# A nanobody against a Eubacteriales metallopeptidase family protein

The target was a metallopeptidase family protein from Eubacteriales. Its site combined a helical stretch bearing acidic side chains, a loop and a neighbouring strand.

Target sequence: MVTFEECAQMLDEIADSMPQELFRDLNGGMSLEPQAKLHPQSVRGELFILGEYVRNSIGNSIVFYYGSIMKVYGRLPNDRLYNELEKIMHHEVKHHNEHLSGCDDLGICDDEQIVSYLKSNGING

Starting nanobody: QLQLVESGGGLVQAGGSMRLSCAASRNTNPYYMGWHRQAPGKQRELVAKILSDSTYYADSVKGRFTISRDNTKNTVYLQMNSLKVEDTAVYYCAAEKWLSGEVYWGQGTQVTVSS

Predicted structure:
């Protein structure tokens, strides 16, 4: 089972491999929290939030939940876990860039490069 | 690999000012950017760090040093005012990964403050 530190390293590697302009104005940065977070609509404690894009008075940030990721994907081989982490990262980065471009409600973006990247990586909200 | 190149160091009289630059080989948005320094015979210490608009300074430099970044130039700056002989050190640019904390270092630039 991947450790907290190994998961953090995988997420950093994924972020480093992405077009760096996608992280512009992410002034709260990114963090990996050790706990799991249940989805508000979870009836039997089975639906977990794996990552989220947080906007508040402190800033815009992306949060990942190690506990949630391990509950859902903890038994996967490392290469398959990496692919799932990549999907989570792309999903949250998409939200950030939709927010920056003013298209987060409609999925419409002004920056064709960002839209093309998000689309080509299969990021579906 | 992310590469960092410092410039702007040199000799300055106490009370003077100097601006250091750190050019990154690519966009540094997914990193904490910072400056560390190492005086002769001492351990390397954090001087200043920046994430977007959030800044941190060591107590010894607060009010005298300002870190800033220009993302259009992939460059981080350290403006050093009211320099003291104690500020004499090799200054290193650093990029720290957000999640793991792994650090990439520049080669360093010498700052010498004469009395």
């Amino acid at each position: 089972m991947v450790t907290f530190e190994e998961c953090a390293q995988m997420l950093d590697e994924i972020a480093d491999s992405m077009p760096q302009e996608l992280f512009r104005d992410l002034n709260g940065g990114m963090s990996l929290e050790p706990q799991a977070k249940l989805h508000p609509q979870s009836v039997r404690g089975e639906l977990f939030i794996l990552g989220e894009y947080v906007r508040n008075s402190i800033g815009n940030s992306i949060v990942f939940y190690y506990g949630s990721i391990m509950k859902v994907y903890g038994r996967l081989p490392n290469d398959r876990l990496y692919n799932e982490l990549e999907k989570i990262m792309h999903h949250e980065v998409k939200h950030h860039n939709e927010h920056l471009s003013g298209c987060d409600d409609l999925g419409i973006c002004d920056d064709e490069q960002i839209v093309s990247y998000l689309k080509s990586n299969g990021i579906n909200g | 690999q992310l590469q960092l190149v410092e410039s702007g160091g040199g000799l300055v009289q106490a009370g003077g000012s100097m601006r250091l630059s750190c050019a990154a080989s690519r966009n540094t948005n997914p990193y904490y950017m910072g400056w560390h320094r190492q005086a002769p015979g001492k351990q390397r210490e954090l001087v200043a760090k920046i994430l977007s608009d959030s800044t941190y300074y060591a107590d010894s430099v607060k009010g005298r040093f300002t870190i800033s970044r220009d993302n259009t130039k992939n460059t981080v700056y350290l403006q050093m005012n009211s320099l003291k002989v104690e500020d004499t050190a090799v200054y290193y640019c650093a990029a720290e990964k957000w999640l793991s904390g792994e650090v990439y270092w520049g080669q360093g630039t010498q700052v010498t403050v004469s009395s």

All structures and outcomes here came from computation, and none was measured experimentally. Each mutant was compared with the parent sequence, meaning the best design up to that point. Residues were numbered sequentially along each chain, not by an antibody scheme.

## CDR1 and the helical stretch

The first mutant had valine in place of Arg26, which formed a salt bridge with target Asp16, and leucine in place of Pro30, which rested on target Gln20. It was predicted to bind about as well and was not kept. Leu30 touched target Ala15, Asp16, Gln20 and Phe23, perhaps offsetting the loss of the salt bridge and several hydrogen bonds.

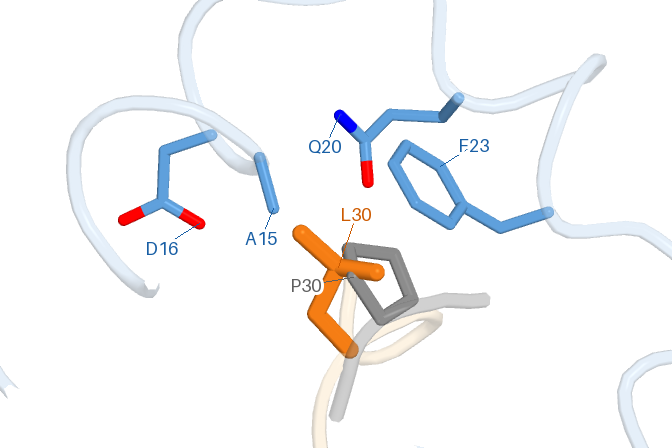
Leucine (orange) in place of Pro30 (gray), with target Ala15, Asp16, Gln20 and Phe23 (blue). Here and below, any dashes link polar atoms that lie close in one sampled model; the text follows the consensus of the predictions, so the two can differ.

## CDR3 between helix and strand

Phenylalanine in place of Leu99 came with histidine in place of Ser100. Leu99 lay between the target's helix and strand, and Ser100 hydrogen-bonded to target Asp12. The mutant was predicted to bind worse. It could not be placed reliably on the target, so contacts offered no explanation.

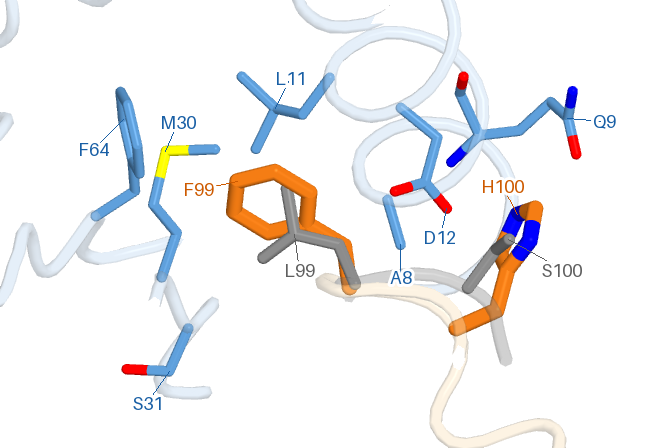
Phenylalanine in place of Leu99 and histidine in place of Ser100, near target Ala8, Asp12 and Met30.

Glutamine in place of Trp98 removed a ring that lay against target Phe23, Leu26, Gly29 and Met30. Predicted to bind better, this mutant became the parent sequence. Gln98 hydrogen-bonded to the backbone of target Met30, while binder Asp53 and Ser54 gained bonds to target Asn27. A polar partner apparently suited the strand's backbone better than bulk did.

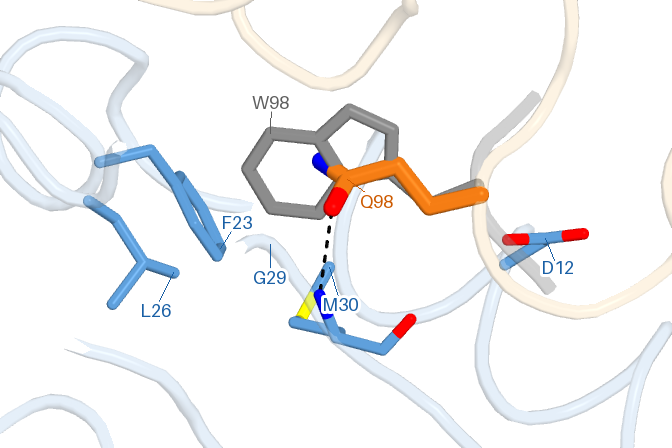
Glutamine in place of Trp98, near target Phe23, Leu26, Gly29 and Met30.

Next came tryptophan in place of Gln98, the partner of target Met30, and threonine in place of Ser100, a partner of target Asp12. The pair was predicted to bind worse. Threonine kept serine's contacts, but the hydrogen bonds to target Met30 and Asn27 vanished, making tryptophan the likelier cause.

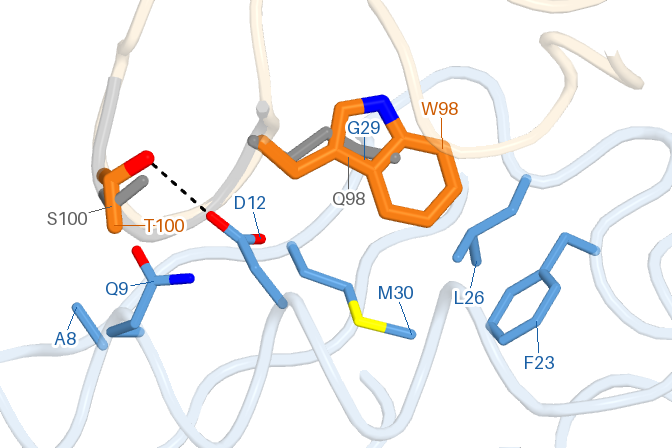
Tryptophan in place of Gln98 and threonine in place of Ser100, near target Asp12, Phe23 and Met30.

Asparagine in place of Lys97 shortened a side chain that leaned on target Asp12. This mutant was predicted to bind far worse and gave no dependable model of the complex. Losing a positive charge beside the acidic helix may have been responsible.

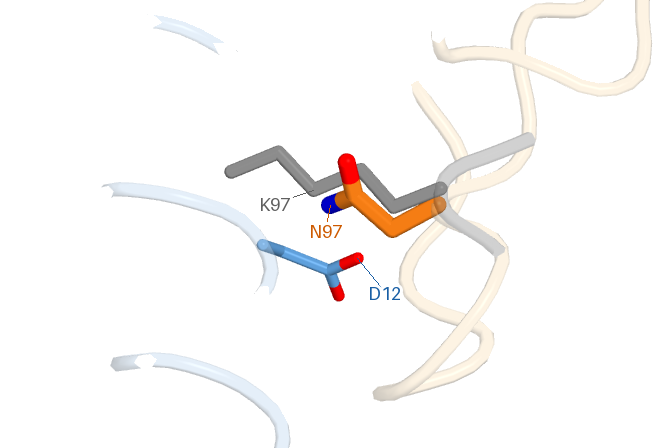
Asparagine in place of Lys97, near target Asp12.

Phenylalanine in place of Leu99 was then tried alone. Leucine touched target Ala8, Leu11, Asp12, Met30, Ser31, Leu32 and Phe64. The mutant was predicted to bind better and was carried forward. The ring kept those contacts and reached target Met89, probably filling this largely hydrophobic pocket more completely. The earlier double mutant may therefore have suffered from His100, or from still carrying Trp98.

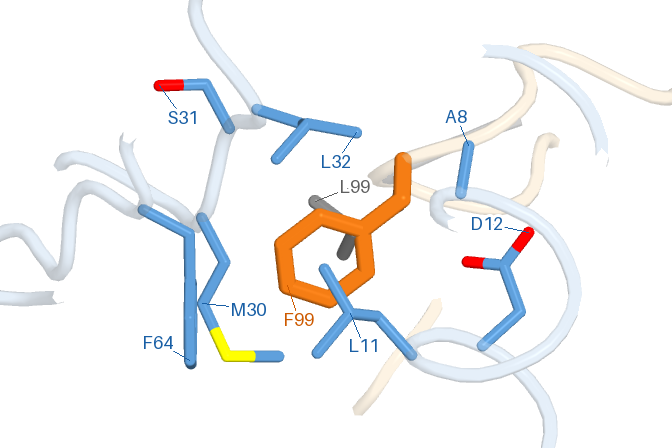
Phenylalanine in place of Leu99, near target Leu11, Met30, Leu32 and Phe64.

Another mutant combined tryptophan in place of Gln98, still bonded to target Met30, with lysine in place of Glu102, which grazed target Gln9. It was predicted to bind worse. Lys102 found no lasting partner, and tryptophan again gave up the backbone hydrogen bond, a plausible cause although not isolated here.

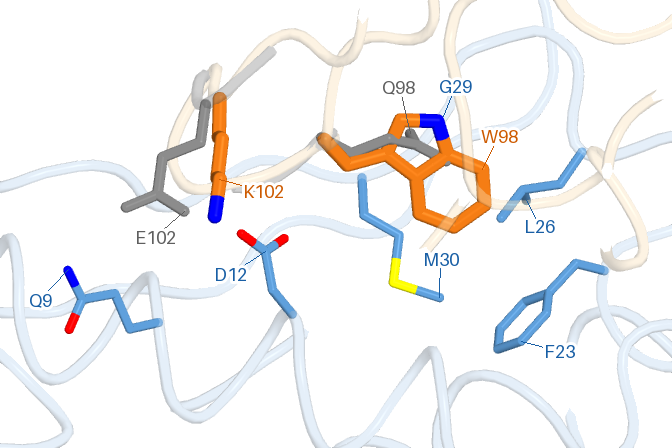
Tryptophan in place of Gln98 and lysine in place of Glu102, near target Gln9, Phe23 and Met30.

## CDR2 and the edges of the interface

Histidine in place of Ser52 enlarged a residue lying against target Asp25 and Asn27. Predicted binding was essentially unchanged, and serine stayed. Histidine hydrogen-bonded to the backbone of target Phe23 and Leu26, but these bonds may only have repaid the cost of displacing water.

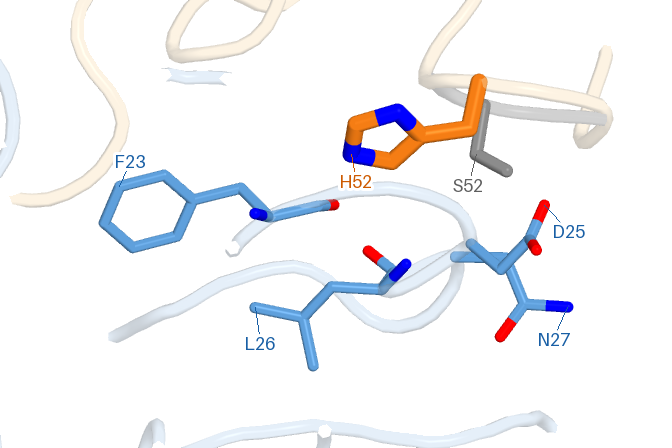
Histidine in place of Ser52, near target Phe23, Asp25, Leu26 and Asn27.

Tyrosine in place of Glu102, which scarcely reached target Gln9, was likewise predicted to bind about the same and was not retained. Tyrosine made no stable contact, suggesting a peripheral position.

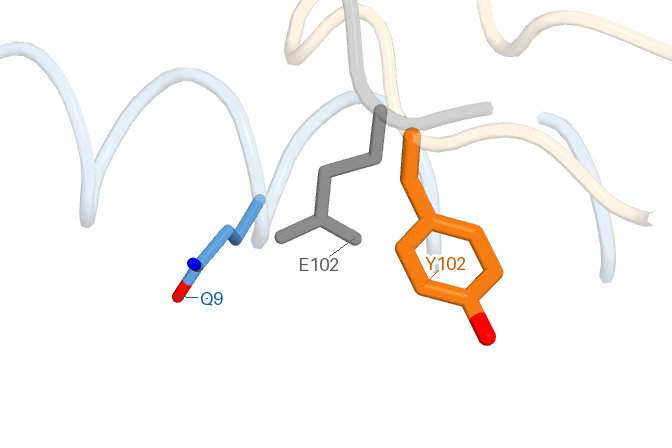
Tyrosine in place of Glu102, near target Gln9.

Glutamate in place of Met33 accompanied isoleucine in place of Leu51. Met33 had no regular target partner, and Leu51 brushed the target loop from Leu26 to Gly29. The mutant was predicted to bind about equally well, so the parent sequence stood. Ile51 rested on target Asn27, while Glu33 made no lasting contact.

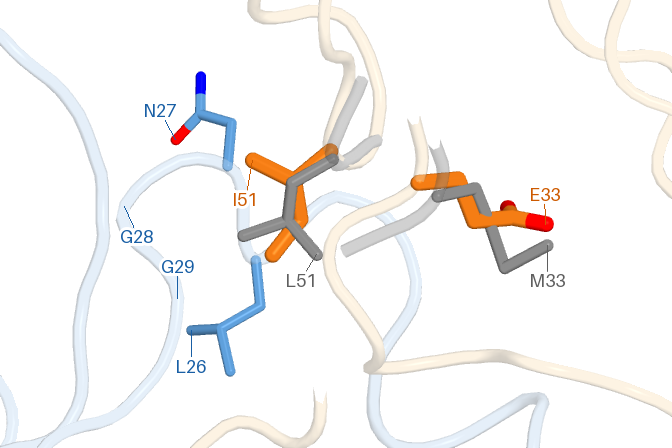
Glutamate in place of Met33 and isoleucine in place of Leu51, with target Leu26 to Gly29.

With only isoleucine in place of Leu51, at the fringe of that same loop, the nanobody was predicted to bind worse. Isoleucine also merely skimmed the loop, and the contacts did not explain the decline.

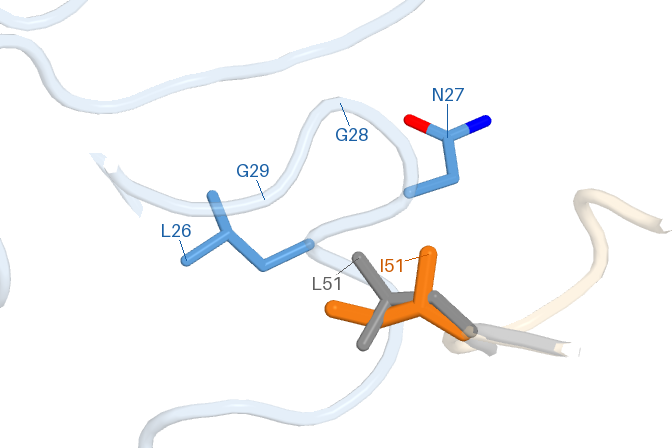
Isoleucine in place of Leu51, near target Leu26 to Gly29.

## CDR1 and CDR3 around the target's aspartates

Lysine in place of Tyr31 was paired with arginine in place of Lys97. Tyr31 hydrogen-bonded to target Asp16, and Lys97 lay against target Asp12. The mutant was predicted to bind better and became the parent sequence. The nanobody shifted, with Arg97 forming salt bridges to both aspartates and Lys31 bonding to the backbone of target Met30. Binder Asn27 and Thr28 gained hydrogen bonds to target Asp16, while some contacts with target Gln20 and Asn27 were lost. Better charge pairing probably helped, but neither replacement could be credited alone.

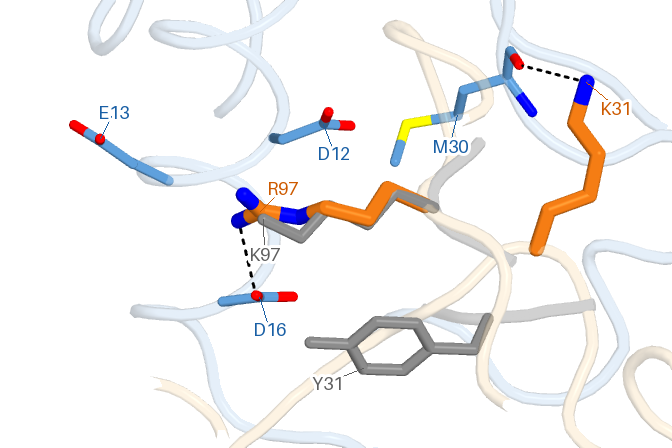
Lysine in place of Tyr31 and arginine in place of Lys97, near target Asp12, Asp16 and Met30.

Tyrosine in place of Lys31, the partner of target Met30, came with phenylalanine in place of Leu51, which grazed the target loop. This combination was predicted to bind far worse. Phe51 settled against target Leu26, Asn27 and Gly29, but Tyr31 returned to target Asp16, and binder Asn27 and Thr28 lost their new bonds. Undoing the CDR1 arrangement may have been costly, though the phenylalanine could also have contributed.

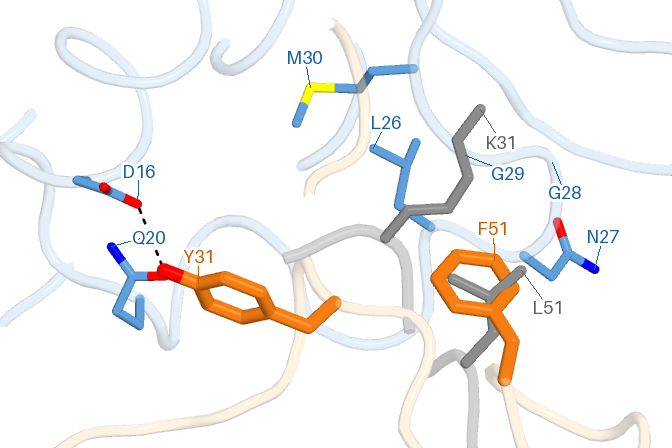
Tyrosine in place of Lys31 and phenylalanine in place of Leu51, near target Asp16, Asn27 and Met30.

Tyrosine in place of Asn29 altered a residue that hydrogen-bonded to the backbone of target Ala15 and Met18. The mutant was predicted to bind far worse. The ring touched target Phe23 and Met30, but both bonds disappeared, as did those from binder Lys31 and Ser52. A small amide seemed to fit this backbone in a way the ring could not.

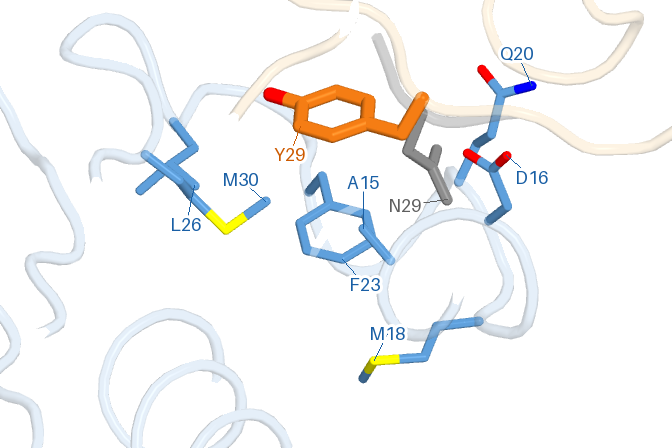
Tyrosine in place of Asn29, near target Ala15, Met18, Phe23 and Met30.

Lysine in place of Ser100 changed a residue that held target Asp12 through both side chain and backbone. It was predicted to bind worse. Lysine reached target Ala8 and bonded to Gln9, but the side-chain bond to Asp12 was lost, along with the bond from binder Lys31 to target Met30.

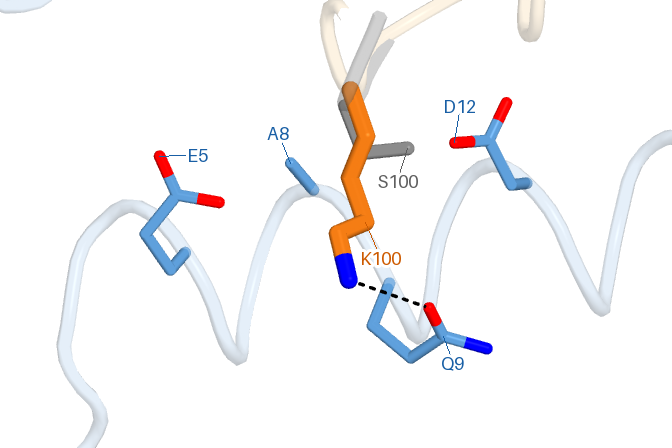
Lysine in place of Ser100, near target Glu5, Ala8, Gln9 and Asp12.

Arginine in place of Ser100 removed the same hydroxyl from beside target Asp12. This mutant, too, was predicted to bind worse. Arginine made the same contacts as lysine, suggesting that added positive charge could not substitute for a short, well-placed hydrogen bond donor.

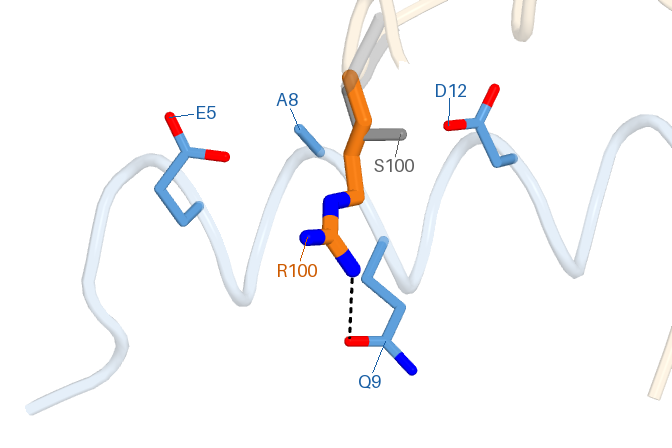
Arginine in place of Ser100, near target Glu5, Ala8, Gln9 and Asp12.

Isoleucine in place of Asn29, which bonded to target Ala15 and Met18, was combined with histidine in place of Ser100, which bonded to target Asp12. The result was predicted to bind far worse. Ile29 touched only target Gln20, while His100 met target Glu5 and kept just its backbone bond to Asp12. Lost hydrogen bonds at either position or both probably accounted for this.

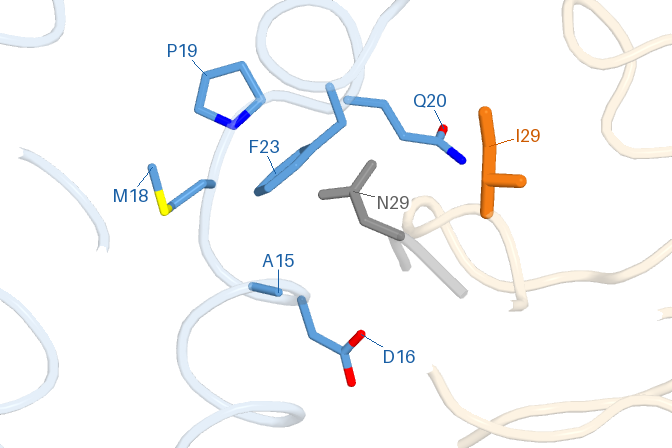
Isoleucine in place of Asn29, near target Ala15, Asp16, Met18 and Gln20.

## The whole interface

The best design carried lysine in place of Tyr31, arginine in place of Lys97, glutamine in place of Trp98 and phenylalanine in place of Leu99. It was predicted to bind far better than the starting nanobody, with a confidently modelled interface.

Final sequence: QLQLVESGGGLVQAGGSMRLSCAASRNTNPKYMGWHRQAPGKQRELVAKILSDSTYYADSVKGRFTISRDNTKNTVYLQMNSLKVEDTAVYYCAAERQFSGEVYWGQGTQVTVSS

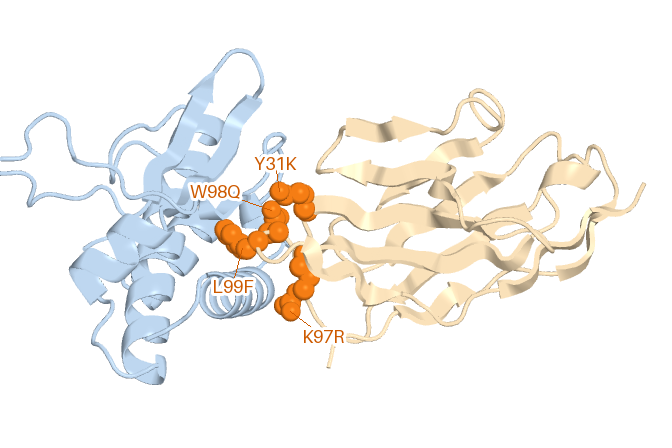
The final complex, with the target pale blue, the binder pale orange and the replaced side chains as orange spheres.

In CDR3, the predictions favored a positive side chain at 97 facing target Asp12 and Asp16, glutamine at 98 for the backbone of target Met30, phenylalanine at 99 in the hydrophobic pocket, and a small hydroxyl at 100 for target Asp12. In CDR1, they favored asparagine at 29 for the backbone of target Ala15 and Met18, and lysine at 31 when paired with Arg97.

Replacements at binder positions 51, 52 and 102 brought no predicted gain. The predictions argued against asparagine at 97, tryptophan at 98, long basic side chains at 100 and bulky or hydrophobic ones at 29. Outside the pocket, they generally favored keeping well-placed hydrogen bonds over adding bulk.